Nanobody variants against a Streptomyces HEPN domain protein

The starting design is a 119-residue nanobody that sits on a largely helical surface of its target, a SAV-6107-like HEPN domain-containing protein from Streptomyces. All structures and binding effects described here are computed predictions, not measurements.

Target sequence: MITTQSHRRLNRAQIRTDLCKAVDAYVLIPPIHETARLIARLTRHLTGLIRLTERQAAACAPESVDRWMRLASLERARVALGKRPEPDAEGAADHALTLYWALFELIDYLRDPT

Starting design: QVQLQESGGGLVQAGGSLRLSCAASGYPFGSLNFAWYRQAPGKEREFVAAIDHASATNYADSVKGRFTISRDNAKNTVYLQMNSLKPEDTAVYYCAAILQIGGTRTWYWGQGTQVTVSS

Structure prediction before any mutation:
Amino acid sequence: MITTQSHRRLNRAQIRTDLCKAVDAYVLIPPIHETARLIARLTRHLTGLIRLTERQAAACAPESVDRWMRLASLERARVALGKRPEPDAEGAADHALTLYWALFELIDYLRDPT
Amino acid sequence: QVQLQESGGGLVQAGGSLRLSCAASGYPFGSLNFAWYRQAPGKEREFVAAIDHASATNYADSVKGRFTISRDNAKNTVYLQMNSLKPEDTAVYYCAAILQIGGTRTWYWGQGTQVTVSS
């Protein structure tokens, strides 16, 4: 059986590690290439959390607060993905923080391991 | 544990206005999402309005344009401004707080406040 699921497994610990690095990038403003690699990882994490949250919203009752909350969070996350940062180290650091807030909001929909 | 205290209910003539308040404590206010629900006698509890932690809002069709939900993070309070009230708005109004953390969603409810709209 060939699966069409060709997506990265969501890993809460890895996501939290990269969230910490996003805060460091905002504070320290490292060279743009370092931050660009972080942005690529944050973007992949956010894309995965968007897919998860979309599936959860689709399973919610129509017109429910549960569904509406997820849709509102998704809208903010998609806006974050669509932003074009200024092409310098400060712009990259600002974008990492933008992705940080979107990830921070969606990560709470990821179920905690017991 | 989140605690919610509603106030501002009462008796009002049709066409009038009331403002409900919901004071929240026991958890950082800025992290909570809120909703107002209402229940009239013999009916199921129904959604009225919601406001999330980023101040996005949602309204039931029956109250759009008449009711406004808002939050004041400095006062840890959520409001429901109700204008152009109708007798069918008569109900017990409940504040709800919703906490989403670790994939688990928890609902906290106030005791409710009576709103009665006379014709």

Numbering is sequential along each chain, and residues belong to the binder unless marked as the target's. Ala50, Asp52 and Asn58 of CDR2 gather around target Trp68. Asp52 also forms a salt bridge with target Arg76, which Ala54 touches, and His53 hydrogen-bonds to target Glu105. Phe47 and Trp107 cover target Val65, while Asn33 and Ile98 meet target Met69. In CDR3, Gln100 lies against target Tyr109, and Arg105 pairs with target Asp66 near target Arg70. Gly102 and Gly103 bond backbone to backbone with target Asp108, Leu110 and Asp112. Each trial mutates the best design so far, called the incumbent.

In trial 1, the predicted affinity conferred by Asn58Tyr/Ile101Asn falls far below that of the starting design. Asn58 rests on target Trp68 and Ile101 in CDR3 only grazes target Asp108, but the variant cannot be placed reliably. A tyrosine ring may crowd the tryptophan, although either mutation could be responsible.

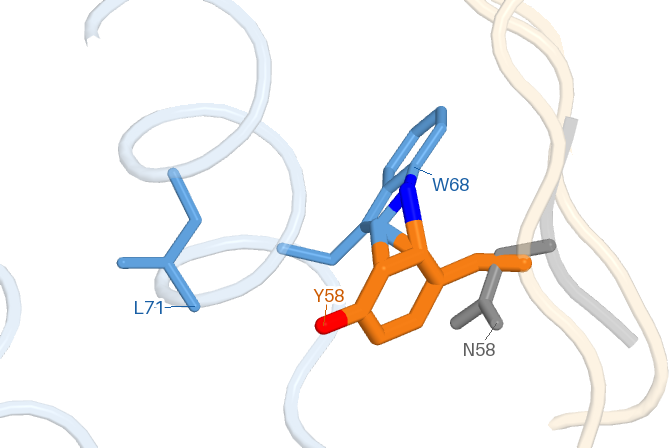
Asn58Tyr beside target Trp68 and Leu71, with the old side chain gray, the new one orange and target residues blue. These views use one predicted model apiece and draw its polar contacts as dashes; a bond that most other predictions lack is treated as absent in the text.

In trial 2, Ala54Trp is set against the incumbent, and its modelled binding is far inferior. The alanine methyl group sits against target Arg76, and with tryptophan no dependable binding mode emerges. This part of CDR2 probably lacks room for an indole ring.

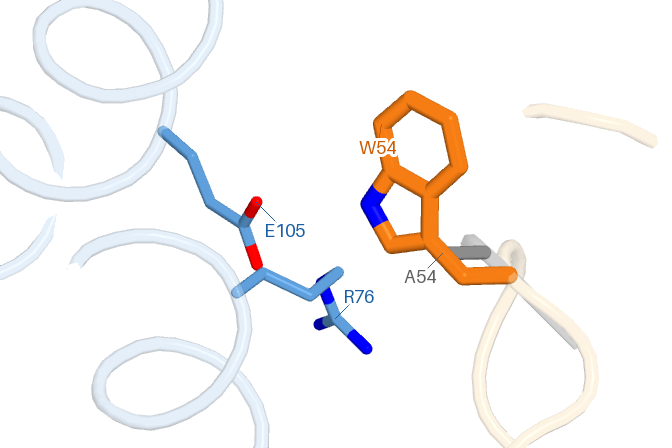
Ala54Trp with target Arg76 and Glu105.

According to the calculations, Asp52Glu/Gly103Tyr in trial 3 appears to compromise binding severely. The variant has no convincing placement. Glutamate keeps the charge that pairs with target Arg76 but extends its reach, while tyrosine adds bulk where glycine bonds to the backbone of target Asp108 and Leu110. Either could spoil a close fit.

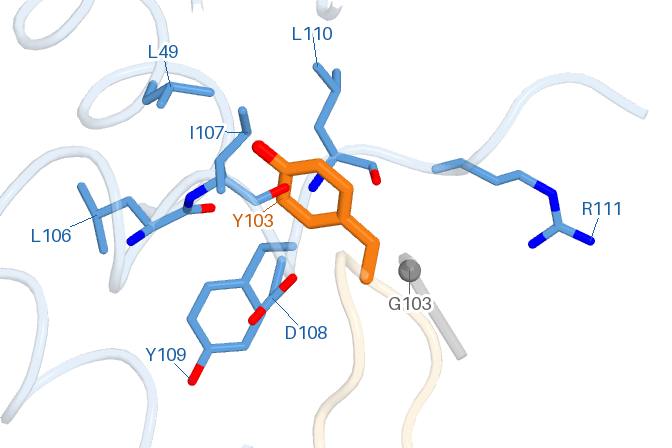
Gly103Tyr laid onto the incumbent's pose, with target Leu49 and Leu106 through Arg111.

In trial 4, there is reason to expect that Asn58Lys/Gln100Tyr makes binding stronger. Lys58 keeps the contact with target Trp68 and adds a salt bridge to target Glu63, as suits a hydrocarbon stem with a charged tip. Tyr100 stays against target Tyr109, reaches target Met69 and hydrogen-bonds to target Arg70. The trial does not separate their contributions, and both are carried forward.

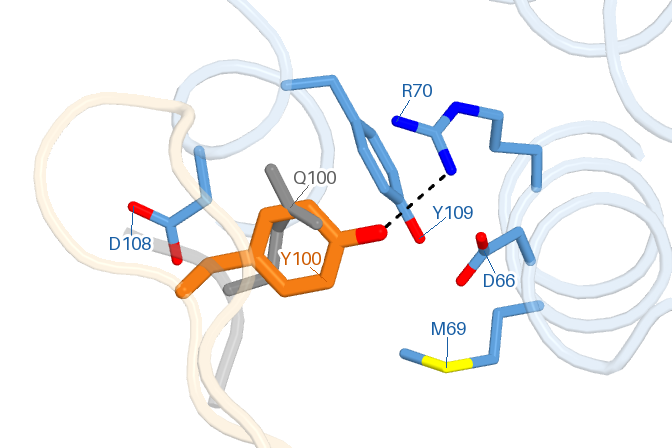
Gln100Tyr among target Asp66, Met69, Arg70, Asp108 and Tyr109.

Variant Ser31Arg, in trial 5, behaves in the model as an improved binder. Ser31 in CDR1 has no lasting contact, whereas arginine lies against target Phe104 and forms a salt bridge with target Asp108. Gly103 also recovers its backbone bond to target Leu110. The longer side chain plausibly helps by reaching a surface that serine cannot, and it joins the incumbent.

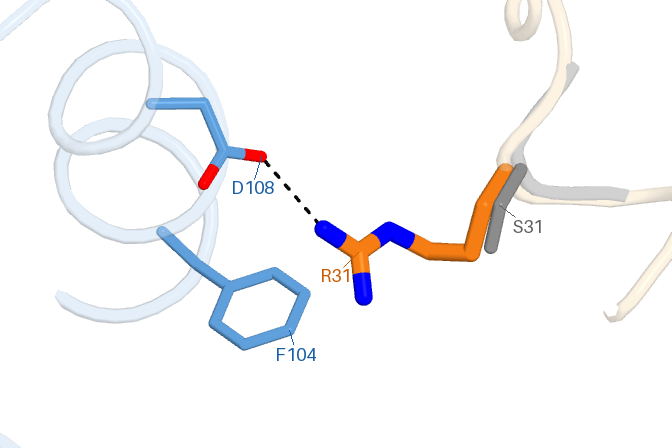
Ser31Arg with target Phe104 and Asp108.

In trial 6, the computed affinity conferred by Ile101Ser/Arg105Gln exceeds that of the incumbent. Position 101 only brushes target Asp108 before and after. Gln105 replaces the salt bridge to target Asp66 with hydrogen bonds to target Asp66 and Arg70, and a neutral amide may suit these adjacent opposite charges better than a cation does. Elsewhere, Asp52 gains contact with target Met69, Ala56 with target Trp68, and Gly102 with the backbone of target Asp108. Ile98 leaves target Met69, and Tyr100 loses its bond to target Arg70. Both mutations are kept, their shares unresolved.

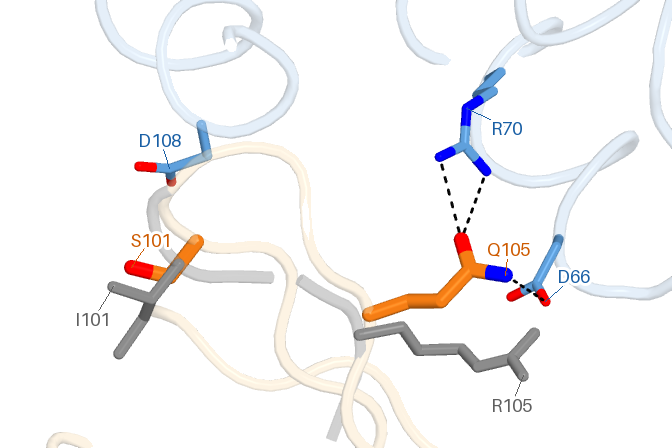
Arg105Gln and Ile101Ser with target Asp66, Arg70 and Asp108.

Trial 7 sets Arg31Gln/Gly103Ser against the incumbent, and its predicted binding is much poorer. Arg31 lies on target Phe104 and Gly103 bonds to target Asp108 and Leu110, but the variant's pose is too uncertain to show what replaces them. Even a small side chain at 103 may disturb the loop, though losing the arginine could contribute.

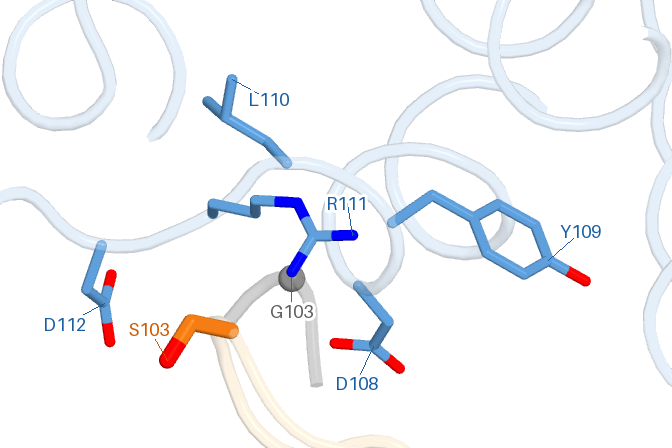
Gly103Ser beside target Asp108 through Asp112.

By computation, Ile51Phe/Gln105Lys in trial 8 appears to weaken binding greatly. Position 51 in CDR2 remains marginal, grazing target Trp68 instead of target Met69. Lys105 forms a salt bridge with target Asp66 but gives up the hydrogen bond to target Arg70. The bonds from His53 to target Glu105 and Gly102 to target Asp108 also disappear, as does Asp52's contact with target Met69. The restored charge may be unwelcome, or the phenyl ring may displace CDR2.

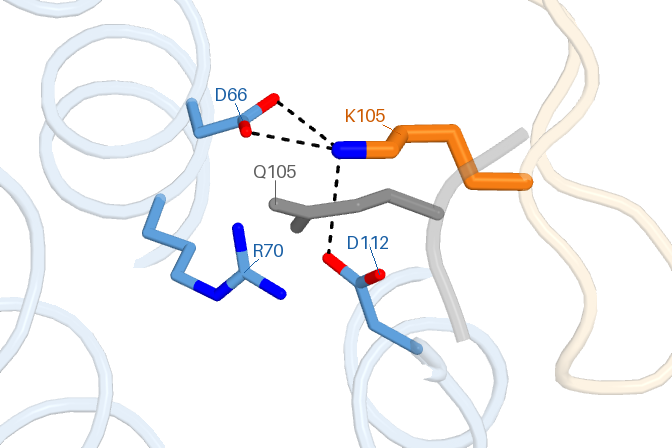
Gln105Lys with target Asp66, Arg70 and Asp112.

In trial 9, the reversion Tyr100Gln is expected to strengthen binding. In the incumbent, tyrosine hydrogen-bonds to target Asp66 and touches target Met69 and Tyr109. Glutamine lies against target Asp108 and Tyr109 and bonds to the backbone of the former. Ile98 regains target Met69, while packing is lost between Asp52 and target Met69, Ala56 and target Trp68, and Gln105 and target Asp66. The slimmer amide seems to fit this stretch of backbone better, which suggests that Lys58 drove the gain in trial 4. Gln100 is carried forward.

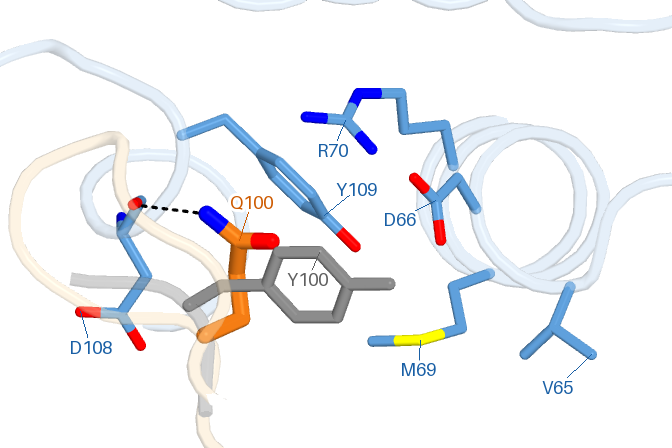
Tyr100Gln with target Asp66, Met69, Asp108 and Tyr109.

Variant Lys58Asn/Gln105Ile, in trial 10, is modelled as a badly compromised binder. Asn58 still touches target Trp68 but loses the salt bridge to target Glu63. Gln105 by now only skims target Asp66, Met69 and Arg70, whereas isoleucine presses a nonpolar group against the aspartate. Both changes plausibly carry a cost.

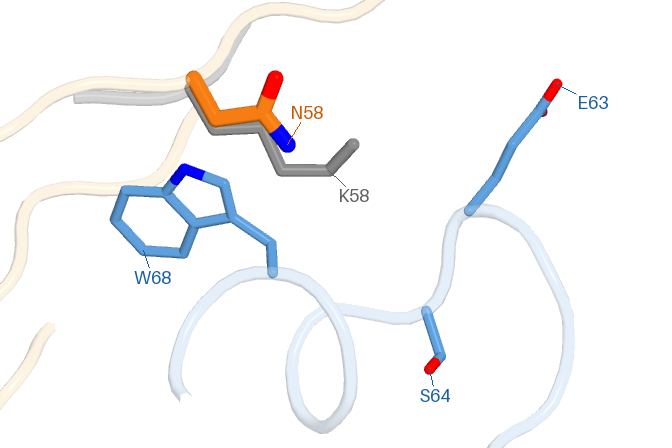
Lys58Asn with target Glu63, Ser64 and Trp68.

In trial 11, the predicted affinity conferred by Gln100Asn/Gln105Arg trails the incumbent's by a wide margin. Asn100, one methylene shorter, keeps target Tyr109 but loses the packing and backbone bond at target Asp108. Arg105 restores the salt bridge to target Asp66 while bringing positive charge close to target Arg70. Shorter reach and repulsion may both contribute.

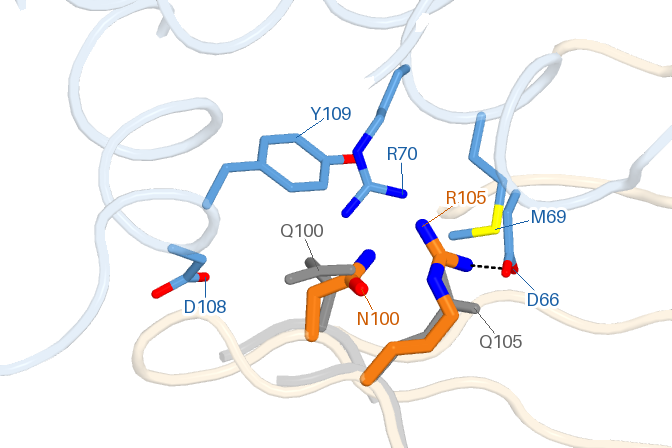
Gln100Asn and Gln105Arg with target Asp66, Arg70, Asp108 and Tyr109.

When Gly103Val is set against the incumbent in trial 12, its computed binding is far inferior. The backbone bonds to target Asp108 and Leu110 give way to contact with target Gln56 and a backbone hydrogen bond to target Arg70. Gln105 settles against target Asp66, but Gln100 loses target Asp108 and Gly102 its bond to target Asp112. This single mutation suggests that the loop's pairing depends on glycine's small size or conformational freedom.

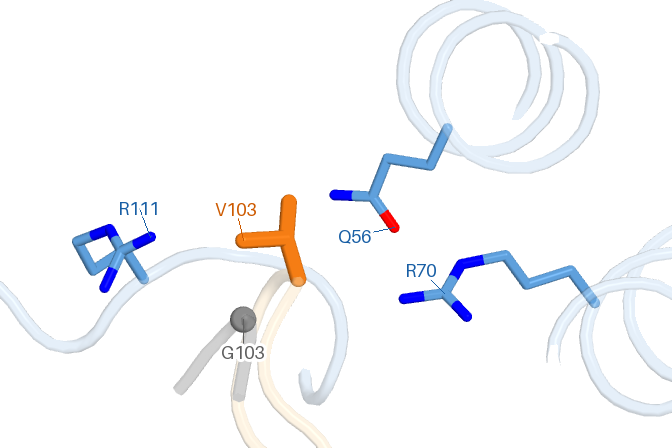
Gly103Val with target Gln56, Arg70 and Arg111, the old binder laid onto the new pose.

In the model, Gly102Asp/Trp107Leu in trial 13 appears to impair binding sharply. Asp102 keeps the backbone bond to target Asp108 and gains a salt bridge to target Arg12. It still bonds to the backbone of target Asp112, but now sits near that residue's like charge. At the end of CDR3, leucine loses the tryptophan's hold on target Val65. Repulsion, lost hydrophobic packing or both seem to outweigh the new ion pair.

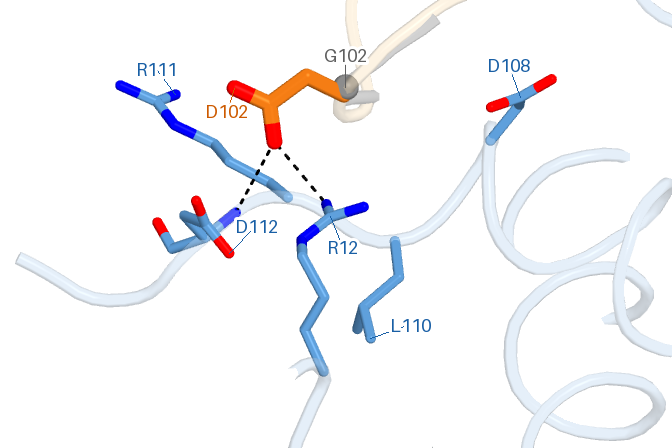
Gly102Asp with target Arg12, Asp108 and Asp112.

In trial 14, Arg31Tyr/Ser101Gln is expected to make binding neither appreciably stronger nor weaker. Tyr31 only brushes target Phe104 and lacks the salt bridge to target Asp108, while position 101 stays peripheral. The contacts do not explain why so little changes, but the salt bridge appears dispensable here. The incumbent is retained.

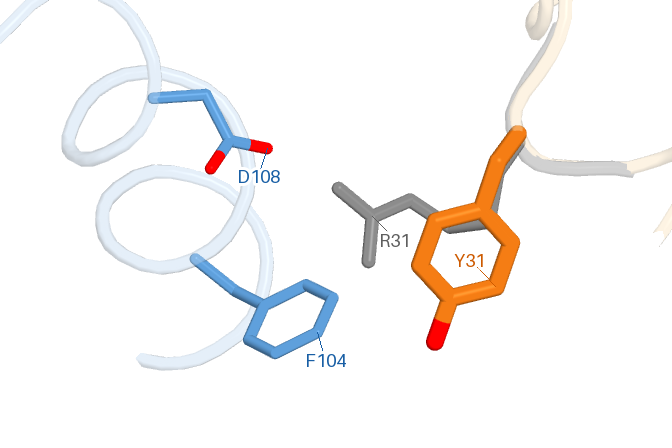
Arg31Tyr with target Phe104 and Asp108.

Variant Ala50Ser/Ile51Thr, in trial 15, behaves computationally as a much weaker binder. Ala50 sits against target Trp68 and Ile51 just reaches it, while the variant yields no trustworthy complex. The hydroxyl groups may suit the aromatic surface poorly, or losing isoleucine may loosen the base of CDR2.

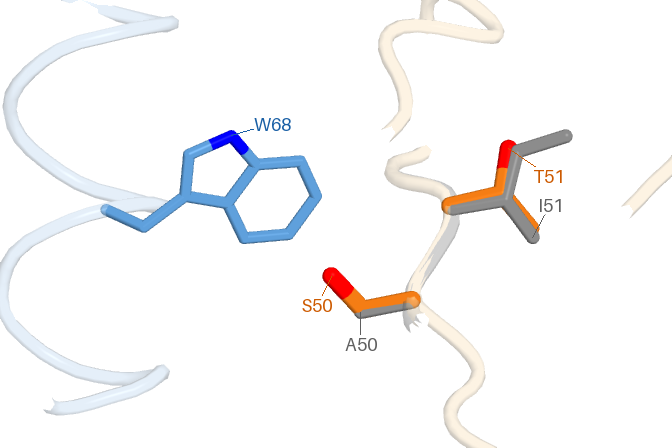
Ala50Ser and Ile51Thr laid onto the incumbent's pose beside target Trp68.

In trial 16, the modelled affinity conferred by Ile51Trp/Gly103Ile lies far below the incumbent's. No reliable pose is obtained. Isoleucine branches like valine and may similarly break the pairing with target Asp108 and Leu110, although a bulky Trp51 near target Trp68 could also interfere.

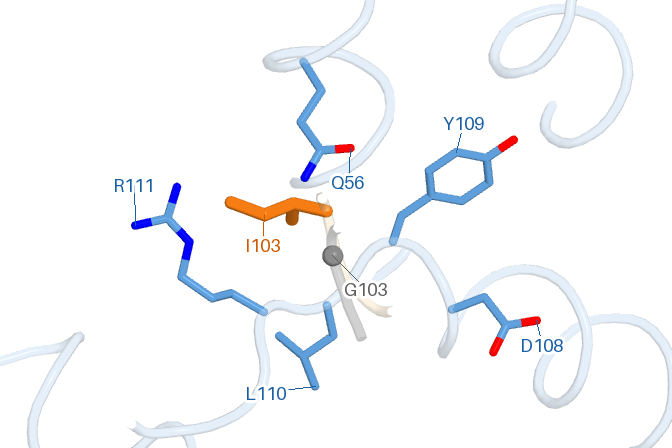
Gly103Ile laid onto the incumbent's pose, with target Gln56 and Asp108 through Arg111.

Trial 17 compares Asp52Asn/Gly103Glu with the incumbent and finds its predicted binding greatly inferior. The variant's placement is uncertain. Asparagine removes the charge that pairs with target Arg76, and glutamate brings bulk and negative charge toward target Asp108, so either could account for the loss.

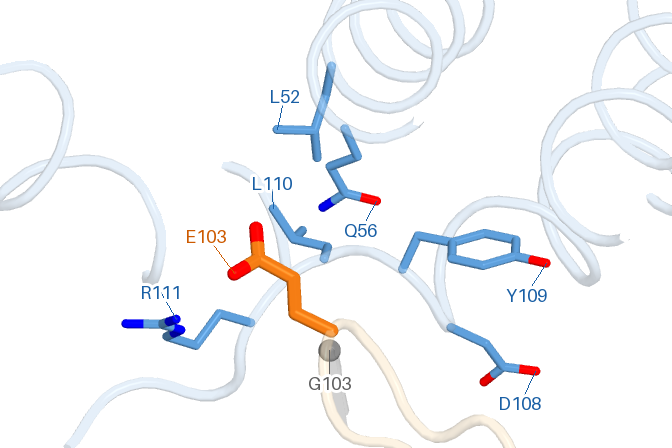
Gly103Glu laid onto the incumbent's pose, with target Leu52, Gln56 and Asp108 through Arg111.

As calculated, Gly102Phe/Gly103Glu in trial 18 appears to reduce binding drastically. Phe102 meets target Arg12 and Ile107 and keeps the backbone bond to target Asp108, but not that to target Asp112. Glu103 loses the glycine's backbone bonds and only skims target Leu110 and Arg111, and Gln100 loses its bond to target Asp108. The added packing apparently cannot replace the backbone pairing.

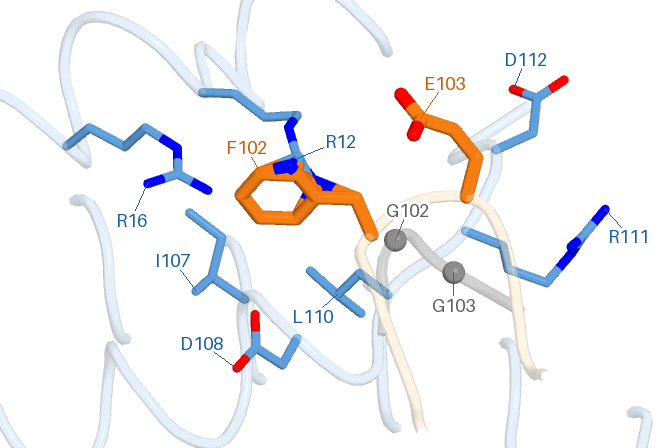
Gly102Phe and Gly103Glu with target Arg12, Ile107, Asp108, Leu110, Arg111 and Asp112.

The best design overall is the incumbent from trial 9. It differs from the start by Ser31Arg/Asn58Lys/Ile101Ser/Arg105Gln, has a confidently modelled interface, and is predicted to bind far better.

Final design: QVQLQESGGGLVQAGGSLRLSCAASGYPFGRLNFAWYRQAPGKEREFVAAIDHASATKYADSVKGRFTISRDNAKNTVYLQMNSLKPEDTAVYYCAAILQSGGTQTWYWGQGTQVTVSS

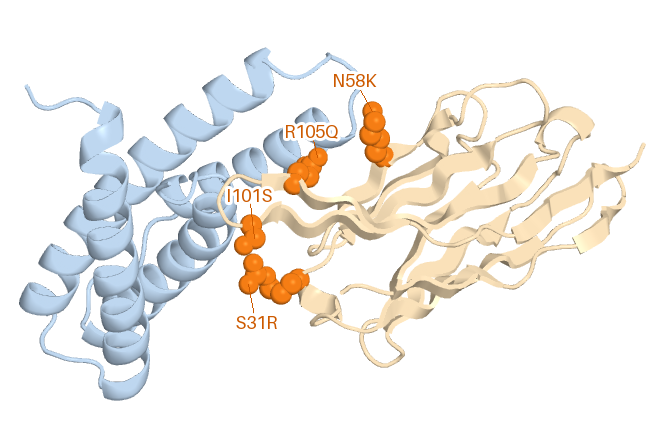
The final complex, with the target pale blue, the binder pale orange and side chains that differ from the start as orange spheres.

The predictions favor a binder whose CDR3 pairs with the target backbone from Asp108 to Asp112. That calls for glycine at 103, since every variant replacing it fares far worse, probably glycine at 102, and glutamine at 100. On the target helices, they favor a small residue at 54 and retain His53 on target Glu105, with Asn33 and Ile98 on target Met69. Paired mutations give less direct support for Ala50 against target Trp68, Asp52 opposite target Arg76, Lys58 spanning target Trp68 and Glu63, and Trp107 joining Phe47 over target Val65.

Arginine is preferred to serine at 31, though tyrosine does about as well when accompanied by Gln101. Position 101 makes little contact, and neutral glutamine seems best suited to 105. The changes to avoid are any side chain at 103, bulk at 54 and, less certainly, replacement of Ile51 or a cationic or hydrophobic residue at 105 beside target Asp66 and Arg70.